Target, an ABM domain-containing protein: MDGTGRIGRLMMMRAQPGRGSELADALVRVAEGLRGFPGCELYLVSQDRSAPDTVRVTEVWADEAAAQAALAAPAADSTAPSVNDVLAMLAGPPERVDVVPLGGVGAGDAGR

Starting antibody Fv, with VH and VL each numbered sequentially: VH: QVQLQQSGAELVKPGASVKLSCKASGYSFSDEDMNWVRQRPEQGLEWIGWIDNDWGLFQYNEKFKGKATLTTDTSSSTAYMQLSRLTSEDSAVYFCARYNVDTDRFYWGQGTLVTVSA VL: DIVMTQSPATLSVTPGDRVSLSCRASQSLGKEVHWYQQKSHESPRLLIKYATNLLSGIPSRFSGSGSGSDFTLSINSVEPEDVGVYYCQNYGTIPTTFGAGTKLELK

A model of the two together, with the target as the first chain:
């Protein structure tokens, strides 16, 4: 098991009341834009079942540089949401927990 | 233990600017944003904005755009707020506050008193 | 901006009293309301998040209820140390906004 240089992030984003599905849809489009992006190993968008306005993203990146490159990259197409478009849906700052990916099923090329 | 240490009280004249600081110290590994809140006498609490040092993200309360400017210095773990074109209405205690995901708590600085007096 | 209206402005109590502090939002916030206590010369202290969730370390005499537009902070047996100002906060929209506070004082 090789976790050298890999980084993980557990993101939580609170949408404004009633905007959870809109936020989730926007983040799925962000994830679709990351298909094949160098160093993106997992970008899974999940909506909290008990709190529909809470959306979580589980991320795994080959290294910090890959994650930074993705954040700096322009939108994949003209209809993809920008960072500011996502921020406009939120009720407050995104929350981030940095983790060390240790392994699992679905974190590689087939992770969905 | 995370502590937020704010700069000392300011006595300034109308029209001046002031730059307040908020230094994070102690152990913290999930704090990515700093909030700023104003408390005027008898007027309660007003949120000014937040800034995230790592990603360069921020949001301001529209009321404070042009009045407050938030910045950070990652190397010193210090957040700053500059208040411009001060008037007597800006006399208040200014707090910094940071949410810690691991402890599920807001940590507040001790507040900085700004007094604007002719 | 969401207006948070707190009542009463001041509440005078005797130790042991059960009290309720009201907070009304100008539009529905679901459960996205926090409650703070601020004692004299101190920073605010978060008591309750998301209308009903009491933070660890806060005495069990405190509780929160409500959803939508009407929220209540209750203290089931007031202690002298509970003197201070209590604020509700809209935590569901930007800008986050606070009520004007309810001052709790001893008779």
């Amino acid at each position: 098991m090789d976790g050298t240089g890999r980084i993980g992030r557990l993101m939580m984003m609170r949408a404004q009341p009633g905007r959870g599905s809109e936020l989730a849809d926007a983040l799925v489009r962000v994830a679709e834009g990351l298909r094949g992006f160098p160093g993106c190993e997992l970008y899974l968008v999940s909506q909290d079942r008990s709190a529909p306005d809470t959306v979580r993203v589980t991320e795994v990146w080959a290294d910090e540089a890959a994650a930074q490159a993705a954040l700096a990259a322009p939108a994949a197409d003209s209809t993809a949401p920008s960072v500011n478009d996502v921020l406009a849906m939120l009720a407050g700052p995104p929350e981030r927990v940095d983790v060390v990916p240790l392994g699992g099923v679905g974190a590689g090329d087939a992770g969905r | 233990q995370v502590q937020l240490q704010q700069s000392g009280a300011e006595l300034v004249k109308p029209g001046a600017s002031v730059k307040l600081s908020c230094k994070a110290s102690g152990y913290s590994f999930s704090d990515e944003d700093m909030n700023w809140v104003r408390q005027r006498p008898e007027q309660g609490l007003e949120w000014i904005g937040w800034i995230d040092n790592d990603w360069g993200l921020f949001q301001y309360n529209e009321k404070f755009k042009g009045k407050a400017t938030l910045t950070t210095d990652t190397s010193s773990s210090t957040a700053y707020m500059q208040l411009s074109r001060l008037t007597s209405e800006d006399s208040a205690v200014y707090f910094c506050a940071r949410y810690n995901v691991d402890t599920d708590r807001f940590y507040w600085g001790q507040g900085t008193l700004v007094t604007v007096s002719a | 901006d969401i207006v948070m209206t707190q009542s009463p402005a001041t509440l005078s109590v005797t130790p042991g009293d059960r009290v309720s502090l009201s907070c009304r939002a100008s539009q529905s916030l679901g459960k996205e309301v926090h409650w703070y206590q601020q004692k004299s010369h101190e920073s605010p202290r978060l008591l309750i998040k998301y209308a009903t969730n009491l933070l660890s370390g806060i005495p069990s005499r405190f509780s929160g209820s409500g959803s939508g537009s009407d929220f209540t902070l209750s203290i089931n047996s007031v202690e002298p140390e509970d003197v201070g100002v209590y604020y509700c906060q809209n935590y569901g929209t930007i800008p986050t906004t606070f009520g004007a506070g309810t001052k709790l004082e001893l008779k």

All structures here are computed models, and every binding effect is a prediction drawn from them, not a measurement.

## Design 1: VH 30 and VL 32

With VH Ser30→Thr and VL Glu32→Ala, the Fv is predicted to bind about as well as the starting design, which remains the current lead. The start has no reliable pose, so there are no old contacts to compare. VH Thr30 only grazes target Arg96, and VL Ala32 makes no consistent contact.

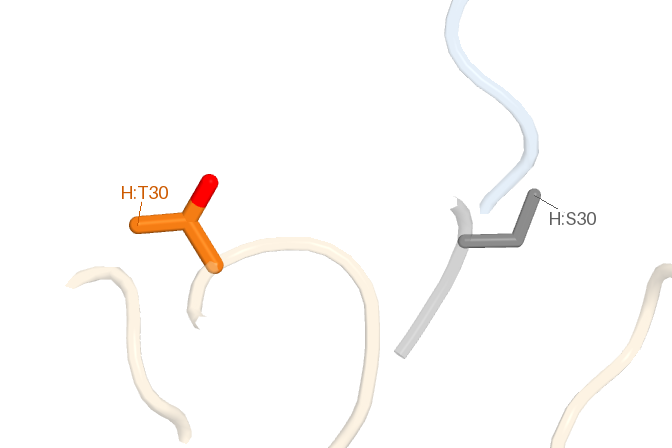
VH Ser30→Thr, with the old side chain gray, the new one orange and no target residue (blue in later close-ups) near enough to draw. Each close-up shows one of several predicted models, with close polar atoms joined by dashes; a bond that most other predictions lack is treated as absent in the text.

## Design 2: VH 30, VL 91 and VL 93

Predicted affinity after VH Ser30→Thr, VL Tyr91→Pro and VL Thr93→Asn stands below that of the current lead. Proline may constrain CDR-L3, but neither Fv docks convincingly, so contacts offer no explanation.

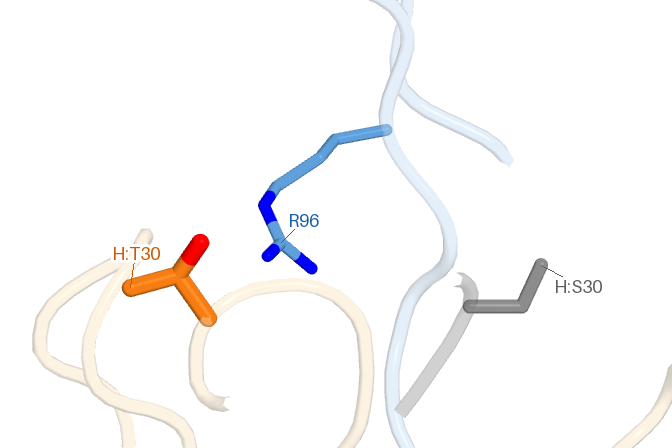
VH Ser30→Thr near target Arg96, with the old binder laid onto the new pose.

## Design 3: VH 30 and VH 99

Modeled binding strength with VH Ser30→Trp and VH Tyr99→Arg seems lower than for the current lead. The changes add bulk to CDR-H1 and positive charge to CDR-H3, but the pose stays too uncertain to interpret either.

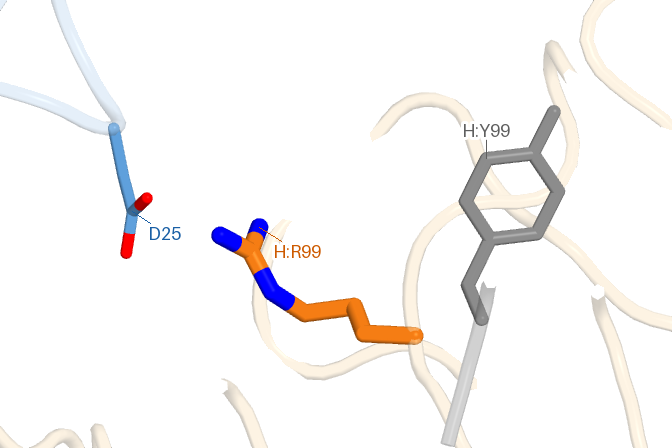
VH Tyr99→Arg near target Asp25, with the old binder laid onto the new pose.

## Design 4: VH 30, VL 29 and VL 91

The Fv bearing VH Ser30→Glu, VL Leu29→Asp and VL Tyr91→His is predicted to engage the target less tightly than the current lead does. Two more acidic side chains and a histidine still give no settled pose, leaving the cause unknown.

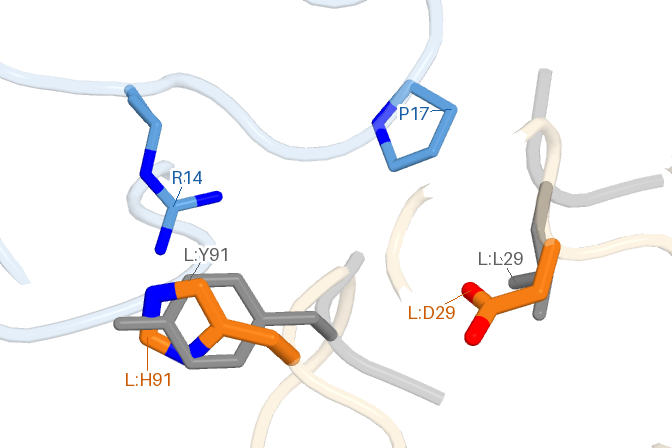
VL Tyr91→His and VL Leu29→Asp with target Arg14 and Pro17.

## Design 5: VH 52 and VH 102

With VH Asp52→Phe and VH Asp102→Glu, the Fv is predicted to bind far better, and this design becomes the current lead. A defined pose emerges, in which Phe52 of CDR-H2 rests against target Met11, Pro93 and Pro94. Methionine and proline offer nonpolar surfaces that suit an aromatic ring, whereas burying aspartate there would cost it its water. VH Glu102 has no lasting contact, so Phe52 is the likelier cause, though the two are not tested apart.

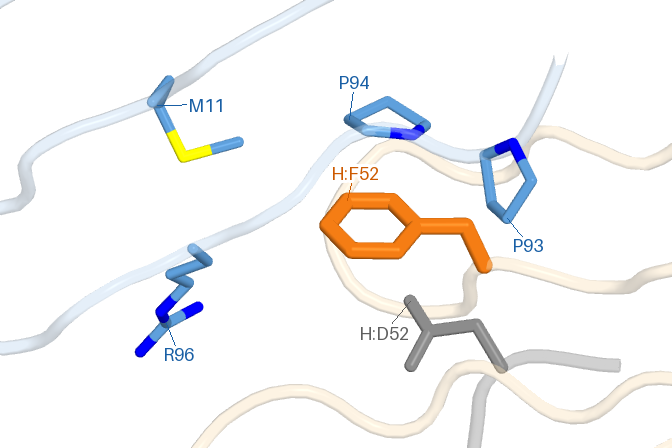
VH Asp52→Phe with target Met11, Pro93, Pro94 and Arg96.

## Design 6: VH 54 and VL 91

Computed affinity after VH Asp54→Gly and VL Tyr91→Val falls below that of the current lead. Asp54 in CDR-H2 packs against target Arg96 and forms a salt bridge with it, while glycine only brushes Arg96 and Leu71. VL Val91 keeps the backbone hydrogen bond to target Arg14 but lacks the tyrosine's packing, and VL Thr93 leaves target Pro17. Either change could account for the drop.

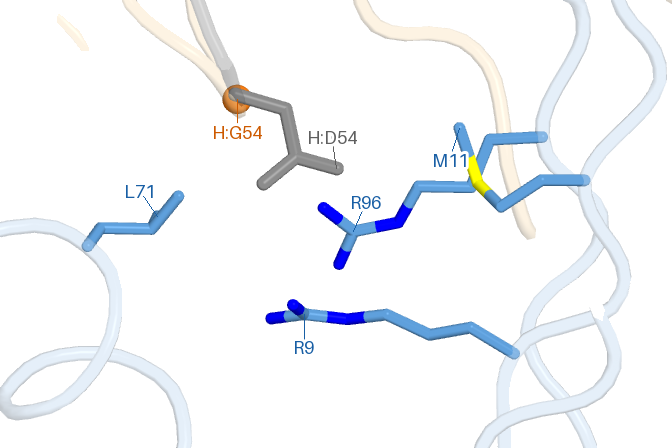
VH Asp54→Gly with target Arg9, Met11, Leu71 and Arg96.

## Design 7: VH 30, VH 54 and VH 58

Predicted binding strength with VH Ser30→Asp, Asp54→Thr and Phe58→Asn seems higher than for the current lead, and all three changes carry forward. Thr54 trades the salt bridge for a hydrogen bond to target Arg96 and packs against both Arg96 and Arg9. Its hydroxyl and methyl groups may suit arginine's polar tip and hydrocarbon stem. VH positions 30 and 58 have little target contact before or after.

Nearby, VH Trp50 gains packing with target Leu90, VH Phe52 with Arg96 and VH Trp55 with Val57. VH Gln59 loses its packing with target Leu87, as does VL Thr93 with Pro17. The gain may reflect a better seating of CDR-H2 as a whole.

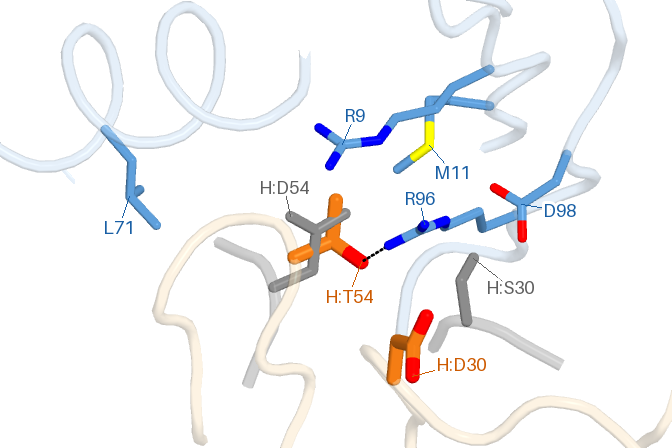
VH Asp54→Thr and VH Ser30→Asp with target Arg9, Met11, Arg96 and Asp98.

## Design 8: VH 31, VH 54 and VL 92

Carrying VH Asp31→Ser, VH Thr54→Pro and VL Gly92→Tyr, the Fv is expected to hold the target less tightly than the current lead does. Ser31 in CDR-H1 gives up a salt bridge to target Arg96. Pro54 has no hydroxyl to bond with that arginine and barely reaches it, and VH Trp50, Phe52 and Trp55 each lose a packing partner. VL Tyr92 and Thr93 gain packing with target Pro17, apparently too little to compensate.

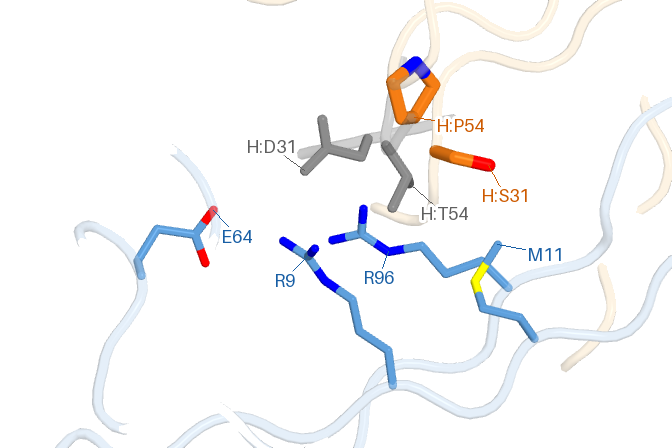
VH Thr54→Pro and VH Asp31→Ser with target Arg9, Met11 and Arg96.

## Design 9: VH 52, VH 99 and VL 91

With VH Phe52→Ile, VH Tyr99→Lys and VL Tyr91→Leu, the modeled interface binds worse than the current lead's. Phe52 spans target Met11, Pro94 and Arg96, but isoleucine reaches only Pro94, suggesting that the ring's breadth matters. VH Lys99 replaces packing against target Glu95 with a salt bridge, and VL Leu91 retains only the backbone bond to target Arg14. VH Trp55 picks up some packing, but VH Thr54 loses its hydrogen bond to target Arg96.

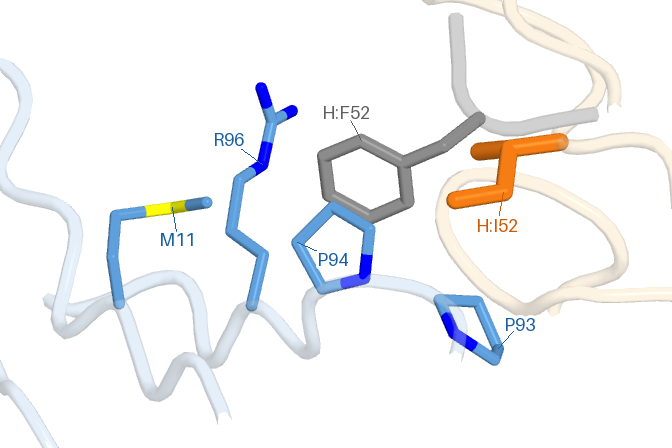
VH Phe52→Ile with target Met11, Pro93, Pro94 and Arg96.

## Design 10: VH 33, VH 102 and VL 91

Predicted affinity after VH Asp33→Met, VH Glu102→Asp and VL Tyr91→Trp stands far below that of the current lead. The Fv docks differently. VH position 33 moves from target Pro93 to Leu87, VH position 102 makes only glancing contacts in either pose, and VL position 91 abandons target Arg14 for Ser82, Asn84 and Asp85. The larger methionine or tryptophan may not fit the earlier pose.

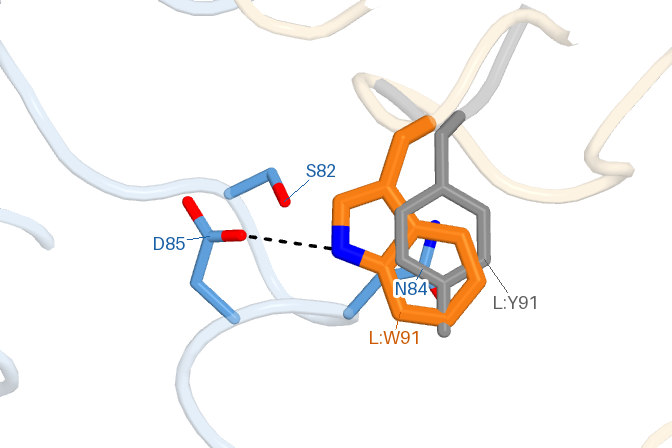
VL Tyr91→Trp with target Ser82, Asn84 and Asp85, the old binder laid onto the new pose.

## Design 11: VH 31, VH 33 and VL 91

Computed binding strength with VH Asp31→Ser, VH Asp33→Ala and VL Tyr91→Val seems higher than for the current lead, which this design replaces. Ser31 packs against target Arg96 without the salt bridge, Ala33 sits on target Pro93 as aspartate does, and Val91 keeps just the backbone bond to target Arg14.

With no contact gained, the contacts alone do not explain the result. Removing a charge beside the nonpolar Pro93 may help. Val91 and Ser31 also appear in designs 6 and 8, respectively, which hints that those losses owe more to VH position 54.

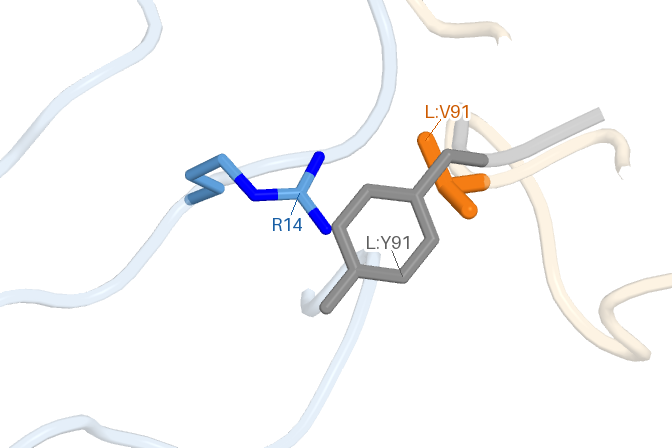
VL Tyr91→Val with target Arg14.

## Design 12: VH 104, VL 32 and VL 92

The Fv bearing VH Asp104→Gln, VL Glu32→Ala and VL Gly92→Tyr is predicted to engage the target less tightly than the current lead does. Alanine removes the salt bridge from CDR-L1 to target Arg14, and VL Tyr50 stops packing against the same arginine. VL Tyr92 again rests on target Pro17, while VH position 104 has no stable contact either way. The loosened hold on Arg14 is the likeliest cause; design 1 shows no such cost, but its parent has no defined pose to disrupt.

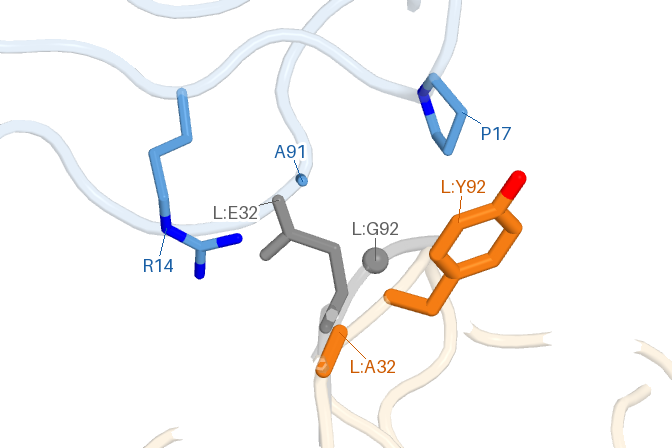
VL Gly92→Tyr and VL Glu32→Ala with target Arg14, Pro17 and Ala91.

## Design 13: VH 54, VH 58 and VL 32

With VH Thr54→Gly, VH Asn58→Thr and VL Glu32→Ala, the Fv is expected to bind worse than the current lead. Glycine forfeits threonine's packing with target Arg9, Met11 and Arg96, along with its hydrogen bond. VH Trp55 loses its hydrogen bond to target Glu59, and VH Leu57 leaves target Pro94. VH position 58 still just skims target Leu87. The salt bridge to target Arg14 goes too, so both chains may share the loss.

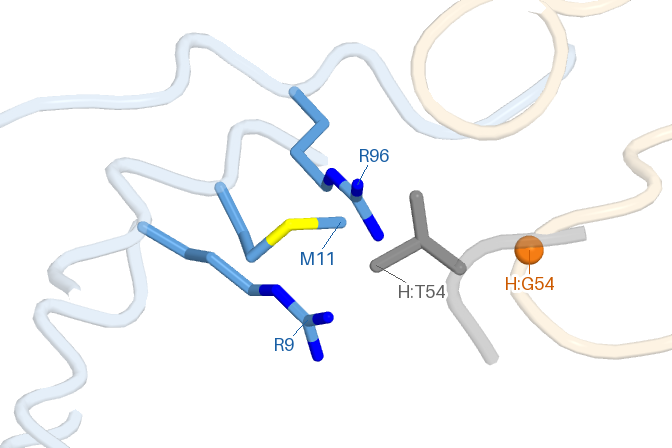
VH Thr54→Gly with target Arg9, Met11 and Arg96.

## Design 14: VH 52, VH 54 and VH 55

Modeled affinity after VH Phe52→Arg, Thr54→Ser and Trp55→Met lies far below that of the current lead. Trp55 covers target Met11, Met13, Val57 and Pro94 and hydrogen-bonds to Glu59. Its replacement and VH Ser54 merely graze the area around target Gln68. VH Arg52 exchanges the ring's packing for a hydrogen bond to the target Pro94 backbone, and VH Trp50 and Leu57 lose contacts too. Stripping both rings probably dismantles the hydrophobic center of the interface.

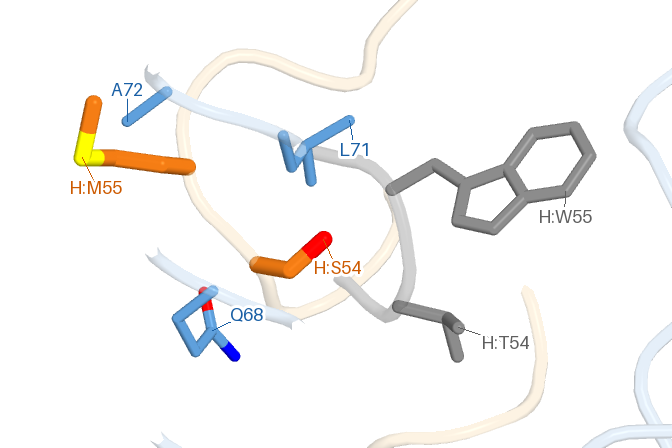
VH Trp55→Met and VH Thr54→Ser with target Gln68, Leu71 and Ala72, the old binder laid onto the new pose.

## Design 15: VH 31, VL 50 and VL 94

Predicted binding strength with VH Ser31→Tyr, VL Tyr50→Lys and VL Ile94→Met seems far lower than for the current lead. Tyr50 in CDR-L2 packs against and hydrogen-bonds to target Arg14. Lysine instead puts a positive charge beside it, and repulsion is a plausible cause. VH Tyr31 adds packing and a hydrogen bond with target Asp98, and VL Met94 stays on target Ala91, but VH Thr54 and Leu57 each shed a contact.

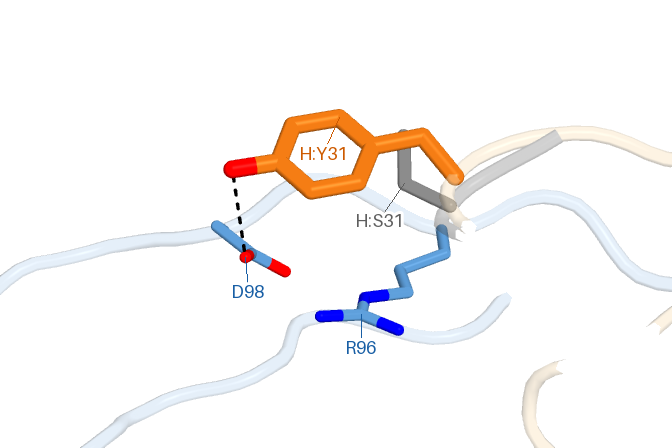
VH Ser31→Tyr with target Arg96 and Asp98.

## Design 16: VH 31, VH 57 and VL 91

Carrying VH Ser31→Gly, VH Leu57→Phe and VL Val91→Ala, the Fv is predicted to grip the target less tightly than the current lead does. Phe57 keeps leucine's contacts with target Val83, Leu87 and Pro94 and adds Leu90. However, Gly31 slips away from target Arg96, and Ala91 loses the backbone bond to target Arg14. Alanine has the same backbone groups as valine, so the side chain may help position CDR-L3.

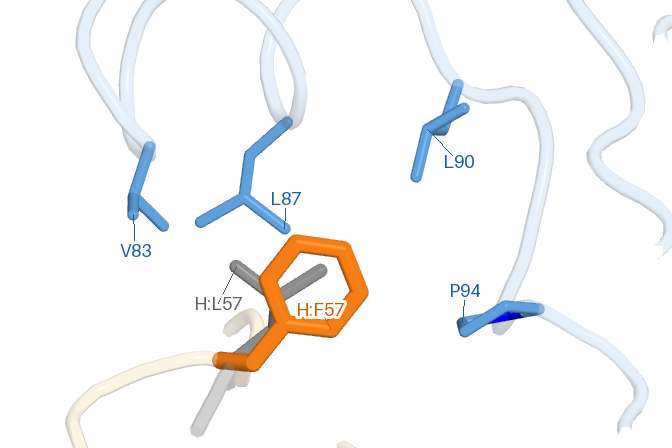
VH Leu57→Phe with target Val83, Leu87, Leu90 and Pro94.

## Design 17: VH 31, VH 54 and VH 58

With VH Ser31→Met, Thr54→Tyr and Asn58→Ser, the computed interface binds worse than the current lead's. Met31 extends from target Arg96 to Val97 and Asp98, while Ser58 remains marginal. Tyr54 adds packing with target Leu71 and hydrogen-bonds to Arg9 instead of Arg96. As in design 13, VH Trp55 loses its bond to target Glu59 and VH Leu57 leaves target Pro94, so the bulky ring may unseat its neighbors.

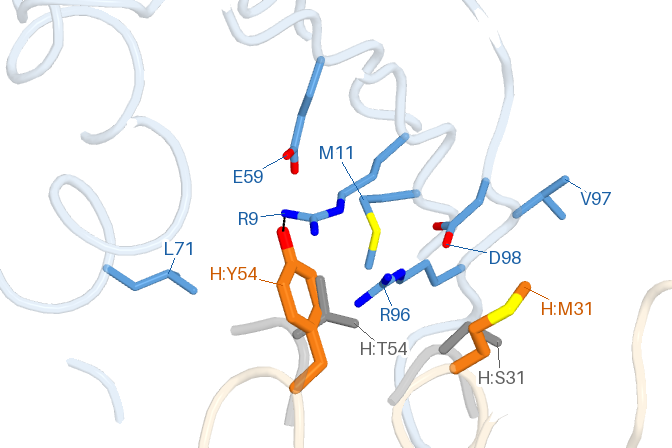
VH Thr54→Tyr and VH Ser31→Met with target Arg9, Met11, Glu59, Arg96 and Asp98.

## The best design and what the target wants

Design 11 is the best overall, predicted to bind far better than the start, with moderate confidence in its interface. It carries VH Ser30→Asp, Asp31→Ser, Asp33→Ala, Asp52→Phe, Asp54→Thr, Phe58→Asn and Asp102→Glu, plus VL Tyr91→Val.

Its sequence: VH: QVQLQQSGAELVKPGASVKLSCKASGYSFDSEAMNWVRQRPEQGLEWIGWIFNTWGLNQYNEKFKGKATLTTDTSSSTAYMQLSRLTSEDSAVYFCARYNVETDRFYWGQGTLVTVSA VL: DIVMTQSPATLSVTPGDRVSLSCRASQSLGKEVHWYQQKSHESPRLLIKYATNLLSGIPSRFSGSGSGSDFTLSINSVEPEDVGVYYCQNVGTIPTTFGAGTKLELK

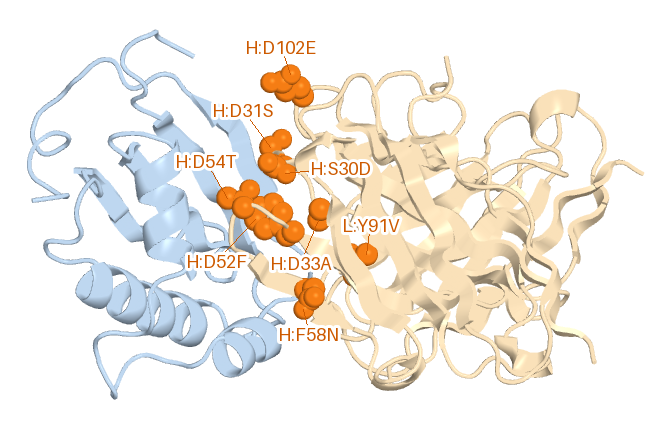
The whole final complex, with the target pale blue, the binder pale orange and side chains that differ from the start shown as orange spheres.

The predictions favor a hydrophobic, largely aromatic CDR-H2. VH Trp50, Phe52, Trp55 and Leu57 cover a target surface formed by strand residues Met11, Met13 and Val57, helix residues Val83 and Leu87, and the loop from Leu90 to Pro94. Beside them, a compact hydrogen-bonding threonine at VH 54 suits target Arg9 and Arg96. Small, uncharged residues fit VH 31 and 33, and VH Tyr99 and Val101 pack against the strand at target Glu95 and Val97.

On the light chain, the predictions favor surrounding target Arg14 with an acid at VL 32, a tyrosine at VL 50 and a backbone hydrogen bond from VL 91, where valine suffices.

They disfavor losing the rings at VH 52 and 55, placing glycine, proline or tyrosine at VH 54, and bringing positive charge near target Arg14. Extra contacts from larger side chains repeatedly fail to make up for disturbing these anchors. Because every design combines changes, each preference for a single position remains an inference.